Scientist: A cysteine sits on the helix where this nanobody meets its target, a DUF3630 domain-containing protein from Alteromonadaceae.

The target sequence is: MQQLTTQSLTEALSLSDNGQLMINLPLPATPLAFTRLCEGLGKVFDQPPTELEWGADRAQARYLLPDMDLLLQAEWLCEAMWLTPSGYTQDYQNATEALQALLCRVANE

The starting nanobody is: QVQLVESGGGLVQAGGSLRLSCAASGATSSLKLMTWFRQAPGKEREFVAAVNLDTDLPTYLPSVKGRFTISRDNAKNTVYLQMSSLKPEDTAVYYCGGPKRIGIFKKSNIDYWGQGTQVTVSS

Co-folded model of the target and the binder:
Amino acid sequence: MQQLTTQSLTEALSLSDNGQLMINLPLPATPLAFTRLCEGLGKVFDQPPTELEWGADRAQARYLLPDMDLLLQAEWLCEAMWLTPSGYTQDYQNATEALQALLCRVANE
Amino acid sequence: QVQLVESGGGLVQAGGSLRLSCAASGATSSLKLMTWFRQAPGKEREFVAAVNLDTDLPTYLPSVKGRFTISRDNAKNTVYLQMSSLKPEDTAVYYCGGPKRIGIFKKSNIDYWGQGTQVTVSS
């Protein structure tokens, strides 16, 4: 059984070629499992999830970090989950830079 | 397969500078990132710096930001780590690493490692 530890969640993250942070885990089977995944990621980012929403074939949540806002999206038809910066401070020139900085920060925290 | 070979280590006085090199060979098109890690005696191997091979975007460990600069030679599969204002706490074996994808900056996400090069900073 896969545990939703900070380590396992952090190691599931990878940067895509198009400026998204992929979450390489199976899609949650239930809304409760989605909520637990979001809370686990909240420990990774040291910020609680907010605005959790779920629908028939998709779910989302937000994380408000000091230097960027992240939108988590899960799509059952696409069989994928990912994070996208919906905004970030001017210290970053693009989403890829923001996400690389995040990956470094979470690895060292 | 990818082979990584580090060079440029040595003994230097505090405040000094060194430039490390990492030459990559083999199936290097599979790499997305070139990284530097270091391991001090009795400690875990820790991330130091990386450069994104598609964008040239660097990432640095906070304690070395402003002192270390990562760069690459486009004509060669070689990445450099310019180390300045060296401190005794920078003493470590420095390893070049090459992950196939950009994940967390931890040793567990590195697919290929070099043999390491020793950097010793005397006070």
């Amino acid at each position: 059984m896969q545990q939703l530890t900070t380590q396992s969640l952090t190691e599931a993250l990878s940067l895509s070629d198009n400026g998204q942070l992929m979450i390489n885990l199976p899609l949650p089977a239930t809304p409760l499992a989605f909520t637990r995944l979001c809370e686990g990621l909240g420990k990774v980012f040291d910020q609680p999830p907010t605005e959790l929403e779920w629908g028939a074939d998709r779910a989302q949540a937000r994380y408000l970090l000091p230097d960027m806002d992240l939108l988590l999206q899960a799509e059952w038809l696409c069989e994928a989950m990912w994070l996208t910066p919906s905004g970030y401070t001017q210290d970053y020139q693009n989403a890829t830079e923001a996400l690389q900085a995040l990956l470094c920060r979470v690895a060292n925290e | 397969q990818v082979q990584l070979v580090e060079s440029g280590g040595g003994l230097v006085q505090a405040g000094g500078s060194l430039r490390l090199s990492c030459a990559a060979s083999g199936a290097t098109s599979s790499l997305k990132l070139m990284t530097w890690f270091r391991q001090a005696p009795g400690k875990e191997r820790e991330f130091v710096a990386a450069v994104n091979l598609d964008t040239d975007l660097p990432t640095y460990l906070p304690s070395v930001k402003g002192r270390f600069t990562i760069s690459r030679d486009n004509a060669k599969n070689t990445v450099y780590l310019q180390m300045s204002s060296l401190k005794p706490e920078d003493t470590a074996v420095y390893y070049c690493g090459g992950p196939k994808r950009i994940g967390i900056f931890k040793k567990s996400n590195i697919d290929y490692w070099g043999q390491g090069t020793q950097v010793t900073v005397s006070s």

How do they fit together?

Colleague: That cysteine, target Cys104, lies against binder Phe47, Thr59 and Phe105. The binder's CDR2 loop meets the same helix around target Gln100, while CDR3 reaches a strand at target Leu15. Numbering is sequential along each chain and follows no antibody scheme. Structures and outcomes are computed, not measured, with each outcome reflecting how a structure prediction model rates the interface.

Scientist: What does the binder mutation Leu57Ile do in CDR2?

Colleague: It underperforms in silico, so the parent sequence stays. Leucine rests against target Thr96 and Glu97. Isoleucine moves the side-chain branch closer to the backbone, but this candidate cannot be placed reliably, leaving the cause unclear.

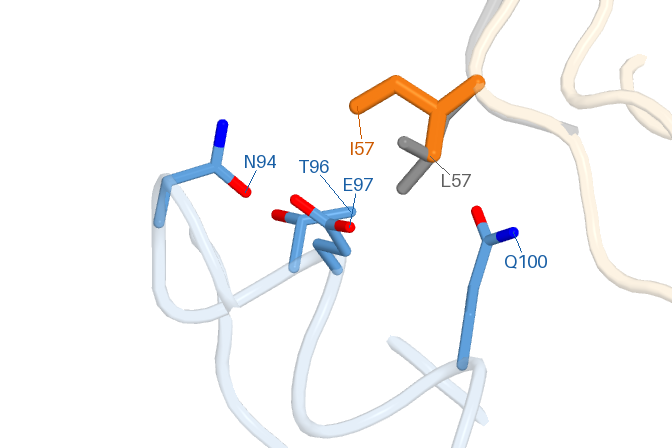
Leu57Ile is overlaid on the earlier pose near target Thr96, Glu97 and Gln100, with the old side chain gray, the new orange and target residues blue. Only one of the repeated predictions is pictured each time, with dashes for its possible hydrogen bonds; the text follows the consensus of the predictions, so the two can differ.

Scientist: What about Asp54Val, Leu57Ile and Ile104Val together?

Colleague: Predicted affinity increases greatly, and this becomes the parent sequence. Asp54Val removes a negative charge near target Asp17, plausibly relieving repulsion, though valine makes no lasting contact. Binder Ile57 retains leucine's contacts and adds packing and a backbone hydrogen bond with target Gln100. In CDR3, binder Val104 keeps target Thr10 and trades Glu11 for the nonpolar Leu103, Val106 and Ala107. Binder Phe105 also gains a backbone-to-backbone hydrogen bond with target Leu103. No single mutation can take the credit.

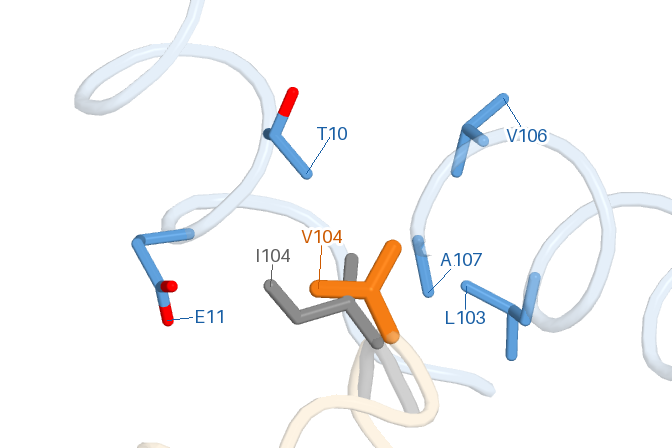
Ile104Val is shown with target Thr10, Glu11, Leu103, Val106 and Ala107.

Scientist: How does Lys106Ile fare?

Colleague: It is superior by the score and carries forward. Both side chains lean on target Ala107. Meanwhile binder Val104 gains target Leu13, and binder Phe105 loses its packing with target Gln100, so the benefit may come from the loop settling differently.

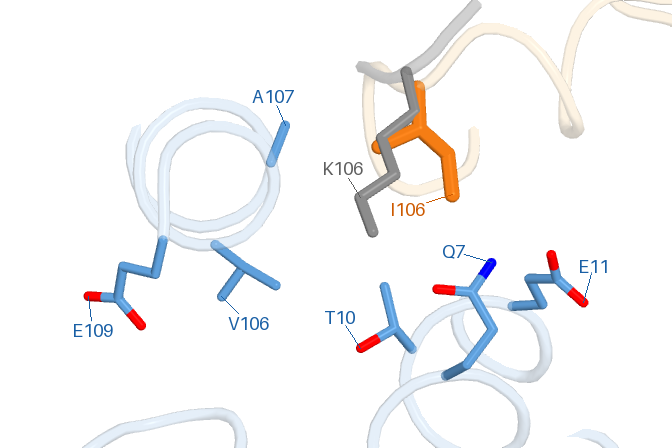
Lys106Ile appears near target Thr10, Val106 and Ala107.

Scientist: And Asn109Leu, further along CDR3?

Colleague: It is predicted to be very damaging and is dropped. Asparagine only grazes target Glu11, which hardly explains so large a loss, and the leucine candidate has no dependable pose to inspect.

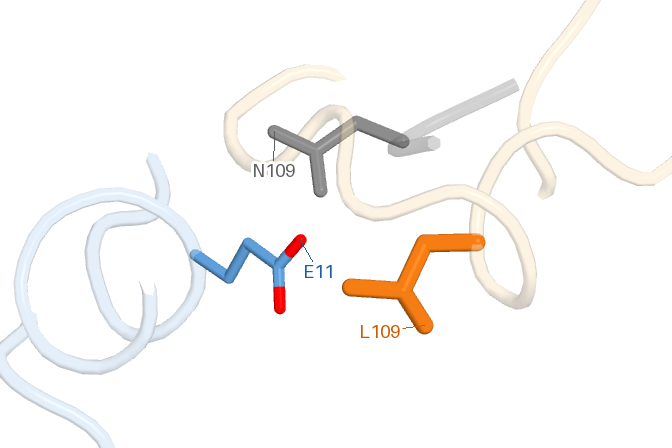
Asn109Leu is overlaid on the earlier pose beside target Glu11.

Scientist: What happens with Ile57Ala, Thr59Gly and Val104Met?

Colleague: The candidate is far inferior by the score and is set aside. Its placement is uncertain. In the parent sequence, binder Ile57 and Thr59 both hydrogen-bond to target Gln100 and cover its helix, while binder Val104 sits in a largely nonpolar patch. Trimming the first two could remove support, and methionine could crowd the patch, but these effects cannot be separated.

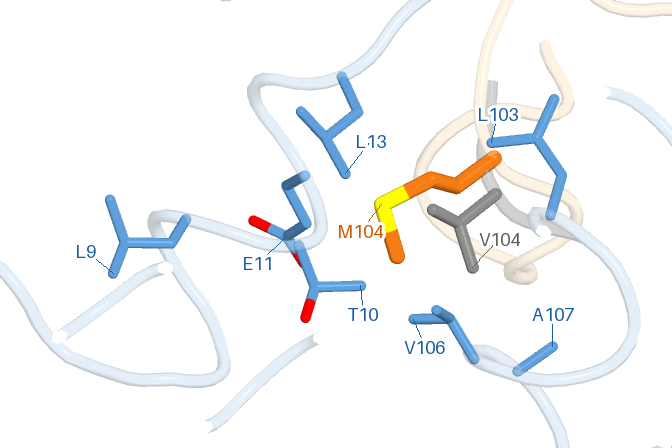
Val104Met is overlaid on the earlier pose among target Thr10, Leu13, Leu103, Val106 and Ala107.

Scientist: What does Pro99Asn do in CDR3?

Colleague: It outperforms the parent sequence in silico and replaces it. Neither residue steadily touches the target, but binder Arg101 switches its hydrogen bond from target Asn24 to the backbone of target Leu13. Proline restricts backbone geometry, so removing it may let the loop adjust.

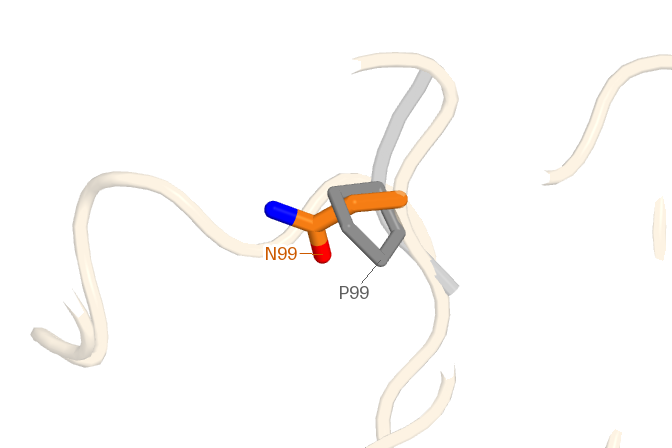
Pro99Asn is shown with no target residue close enough to draw.

Scientist: How about Gly103Val, Ile106Lys and Asn109Leu?

Colleague: The combination is predicted to be advantageous, and all three carry forward. Binder Val103, like the glycine, only brushes the target, and the restored Lys106 still meets target Ala107. Binder Leu109 lies against target Glu11, which asparagine merely grazes. Binder Asn52 adds packing with target Gln100, and binder Arg101 moves its hydrogen bond to target Ser14. Since Asn109Leu alone underperforms badly in an earlier parent sequence, its effect seems to depend on the surrounding loop.

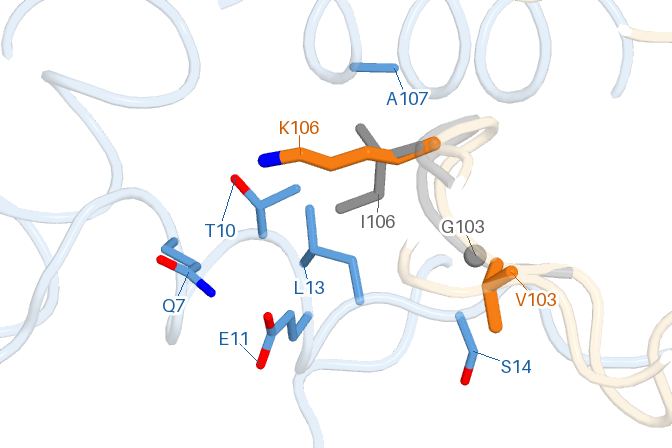
Ile106Lys and Gly103Val appear with target Thr10, Leu13, Ser14 and Ala107.

Scientist: What comes of Thr59Arg, Arg101Leu and Lys106Ser?

Colleague: Predicted affinity decreases sharply, so the parent sequence stands. No trustworthy pose emerges. Arginine may be too long for threonine's place by target Gln100 and Cys104, leucine's side chain cannot hydrogen-bond to target Ser14, and serine offers target Ala107 less surface. Any of these could contribute.

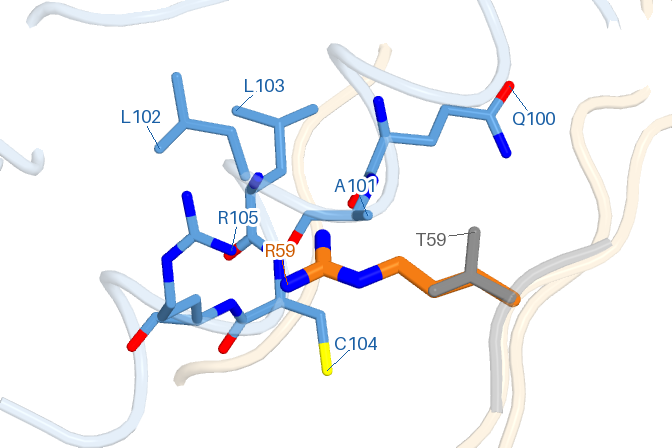
Thr59Arg is overlaid on the earlier pose near target Gln100, Ala101 and Cys104.

Scientist: And Phe105Trp?

Colleague: It underperforms heavily in silico and is not kept. Phenylalanine lies across target Gln100, Leu103 and Cys104. Tryptophan loses both the packing and the backbone hydrogen bond with Leu103, suggesting that its larger ring shifts the loop away from the helix.

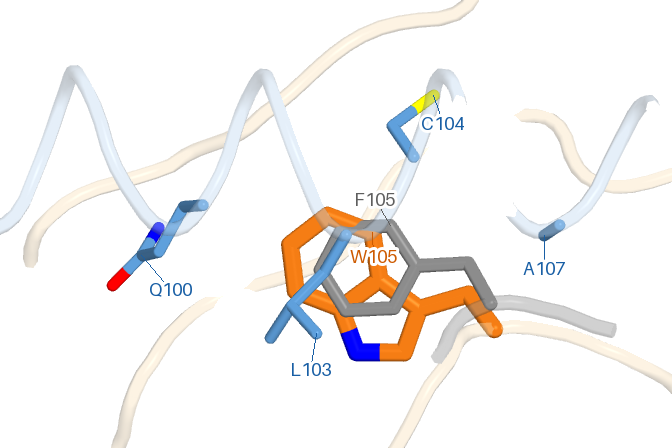
Phe105Trp is shown against target Gln100, Leu103, Cys104 and Ala107.

Scientist: Back in CDR2, what does Ile57His do?

Colleague: By the score it is far inferior, so isoleucine stays. Histidine keeps the backbone hydrogen bond to target Gln100 and adds a hydrogen bond to target Asn94, but gives up packing on Thr96, Glu97 and Gln100. Binder Phe105 also loses its backbone bond to target Leu103. The new polar contact apparently cannot repay those losses.

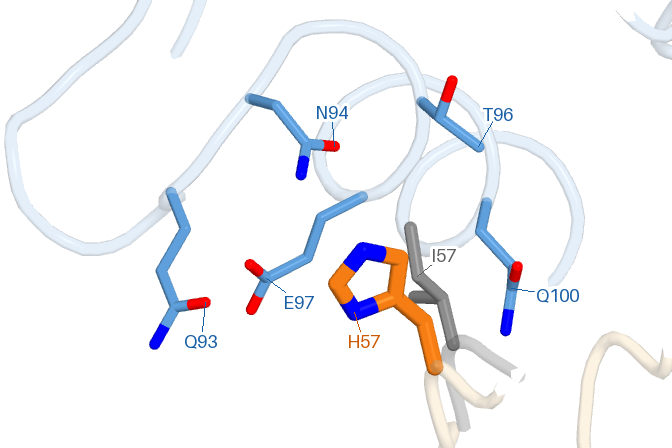
Ile57His appears beside target Asn94, Thr96, Glu97 and Gln100.

Scientist: How does Val104Asn compare?

Colleague: Predicted affinity decreases steeply, and valine remains. It nestles among target Thr10, Leu13, Val106 and Ala107, whereas the asparagine candidate has no reliable placement. Burying an amide there would probably cost hydrogen bonds to water without supplying replacements.

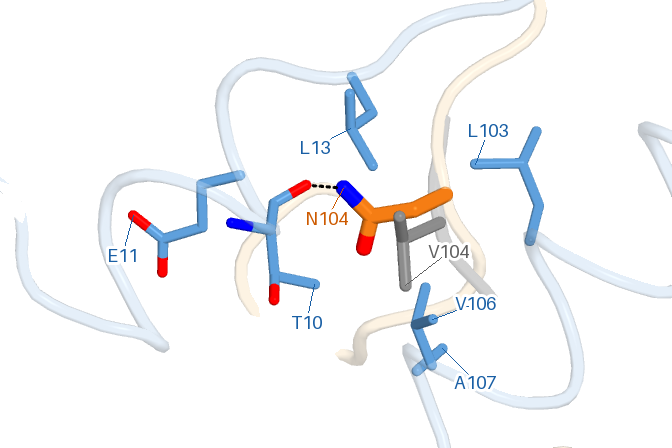
Val104Asn is shown among target Thr10, Leu13, Val106 and Ala107.

Scientist: What about Arg101His, Val104Lys and Phe105Trp?

Colleague: Together they are predicted to be severely damaging, and none is kept. The pose is unresolved, but the mutations alter the partners of target Ser14, the nonpolar patch and Cys104 at once. Tryptophan already underperforms alone, and a charged lysine in that patch may add a penalty.

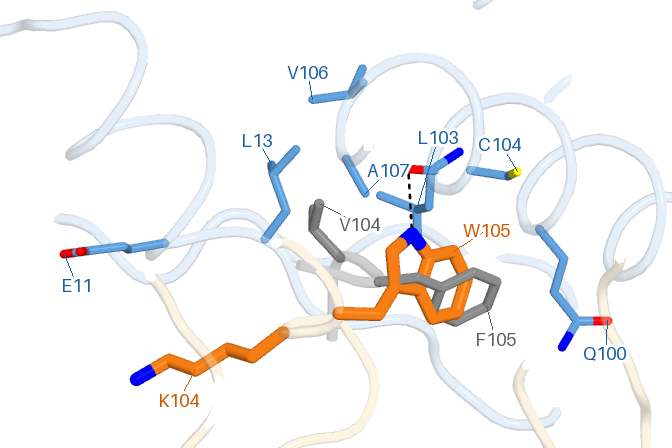
Phe105Trp and Val104Lys appear with target Leu13, Gln100, Leu103, Cys104 and Val106.

Scientist: What does Ile102Val change?

Colleague: It is predicted to be tolerated, rating about the same, and the parent sequence is unchanged. Both residues press against target Leu15 and hydrogen-bond with it backbone to backbone, so isoleucine's extra carbon seems dispensable. Binder Val54 also picks up contact with target Asp17.

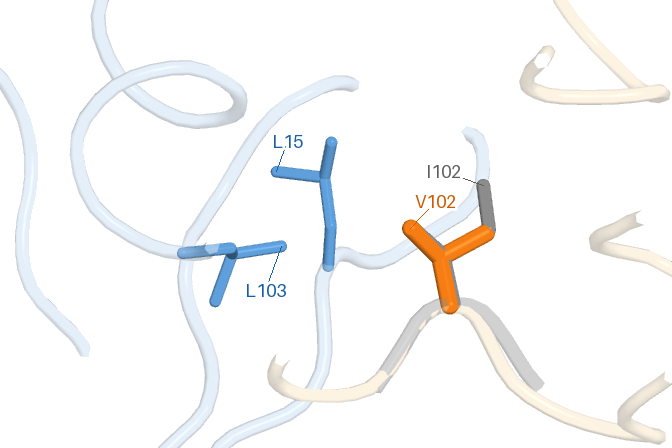
Ile102Val is shown beside target Leu15 and Leu103.

Scientist: And Ile102Asn?

Colleague: That candidate underperforms by a wide margin in silico and is discarded. Its contacts cannot be read with confidence. Asparagine has the same backbone groups to offer, so the likely difference is that isoleucine and valine give target Leu15 a hydrophobic partner.

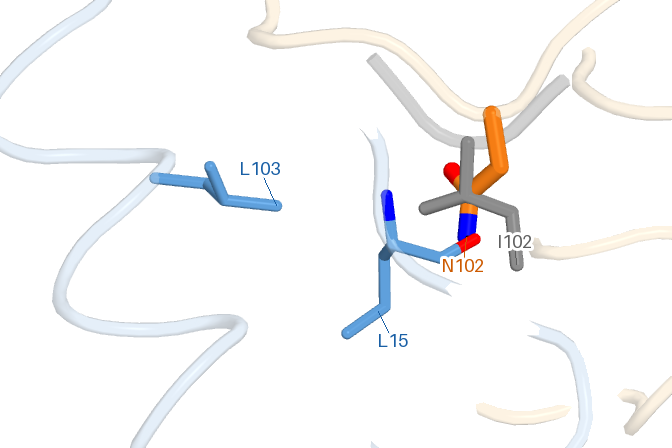
Ile102Asn is shown beside target Leu15 and Leu103.

Scientist: How do Thr59Ser, Lys106Tyr and Leu109Asn fare?

Colleague: They are far inferior by the score and are not adopted. Binder Ser59 and Asn109 keep their predecessors' contacts, and Tyr106 adds packing on target Thr10 and a hydrogen bond to the backbone of target Val106. However, binder Asn52 and Phe105 stop packing against target Gln100, and Phe105 loses its backbone bond to target Leu103. Losses elsewhere may outweigh the local gains.

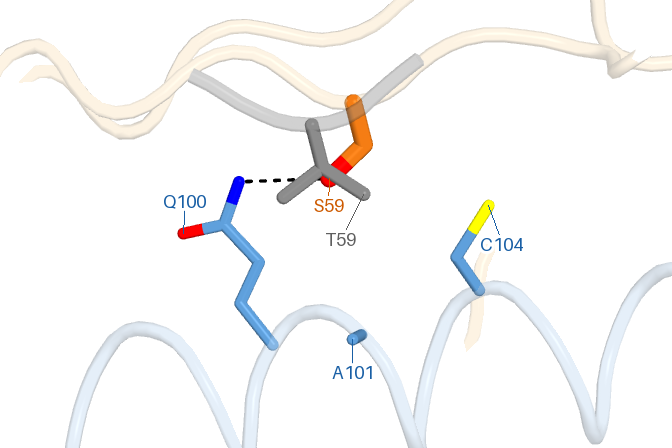
Thr59Ser appears near target Gln100, Ala101 and Cys104.

Scientist: What about Lys32Leu in CDR1?

Colleague: Predicted affinity decreases, so lysine stays. Its positive charge forms a salt bridge with target Asp17, while leucine finds no stable contact. Losing that charge pair is the probable cause.

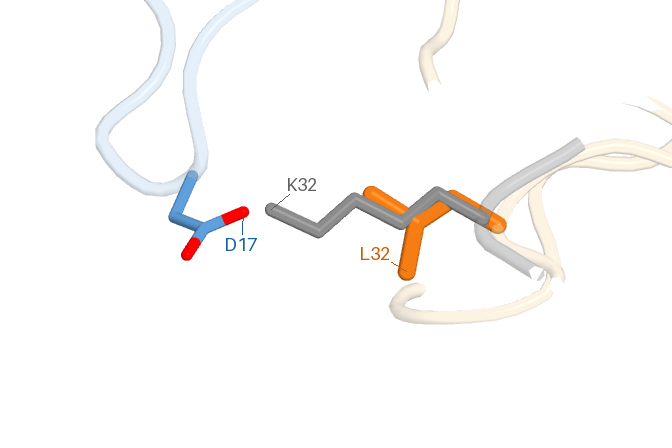
Lys32Leu is shown with target Asp17.

Scientist: What happens with Ile57Leu, Val104Ile and Leu109Asn?

Colleague: This return to three starting residues is predicted to be highly damaging, and the parent sequence holds. The replaced residues touch the helix around target Gln100, the nonpolar patch and target Glu11, respectively. Exact shape may matter even among similar hydrophobic residues, but without a credible pose or separate mutations, the cause stays open.

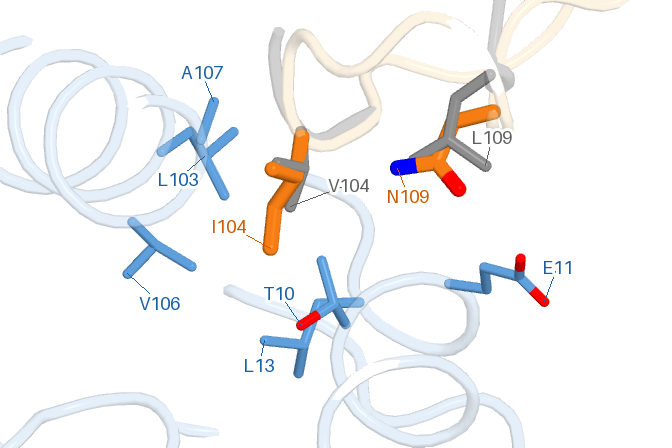
Val104Ile and Leu109Asn appear with target Thr10, Glu11, Leu13 and Val106.

Scientist: And Ile57Tyr?

Colleague: It strongly underperforms in silico and is left out. Tyrosine keeps isoleucine's contacts with target Glu97 and Gln100 but loses Thr96, and the backbone bond between binder Phe105 and target Leu103 disappears. As with histidine, a ring in CDR2 seems to disturb how CDR3 sits.

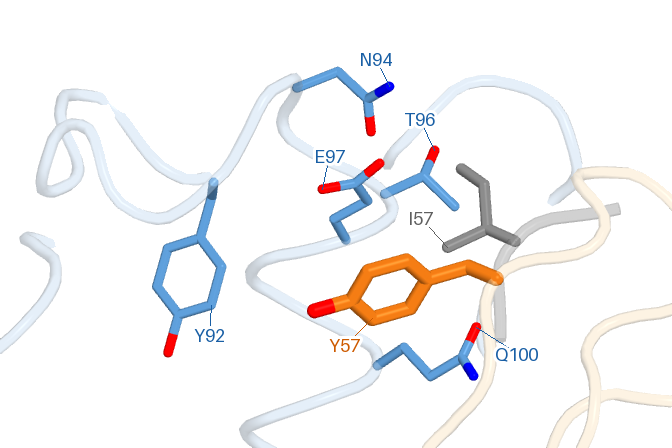
Ile57Tyr is shown near target Asn94, Thr96, Glu97 and Gln100.

Scientist: Which candidate is best overall?

Colleague: The one carrying Asp54Val, Leu57Ile, Pro99Asn, Gly103Val, Ile104Val and Asn109Leu. It is far superior to the start by the score, and its interface is confidently predicted.

Its sequence is: QVQLVESGGGLVQAGGSLRLSCAASGATSSLKLMTWFRQAPGKEREFVAAVNLVTDIPTYLPSVKGRFTISRDNAKNTVYLQMSSLKPEDTAVYYCGGNKRIVVFKKSLIDYWGQGTQVTVSS

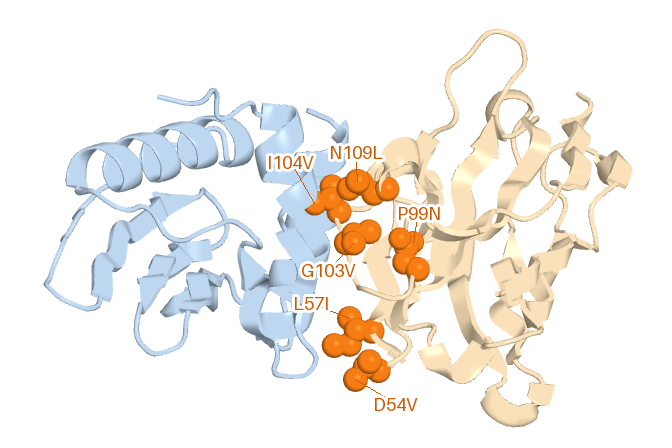
The whole final complex shows the target in pale blue and the binder in pale orange, with side chains that differ from the start as orange spheres.

Scientist: So what does this target want from a binder?

Colleague: The predictions favor closely fitted hydrophobic side chains supported by backbone hydrogen bonds. In CDR3, that means isoleucine or valine at 102 against target Leu15, valine at 104 in the nonpolar patch, and phenylalanine at 105 across target Leu103 and Cys104. Binder Ile57, Asn52 and Thr59 gather around target Gln100, with framework Phe47 on the cysteine. Near target Asp17, a positive binder Lys32 is favored, and possibly an uncharged position 54. Asparagine is preferred to proline at binder position 99, while Ile57 and Leu109 enter successfully only alongside other mutations.

The predictions disfavor asparagine at binder positions 102 and 104, histidine or tyrosine at 57, tryptophan at 105, and new contacts that come at the expense of the backbone bond between binder Phe105 and target Leu103.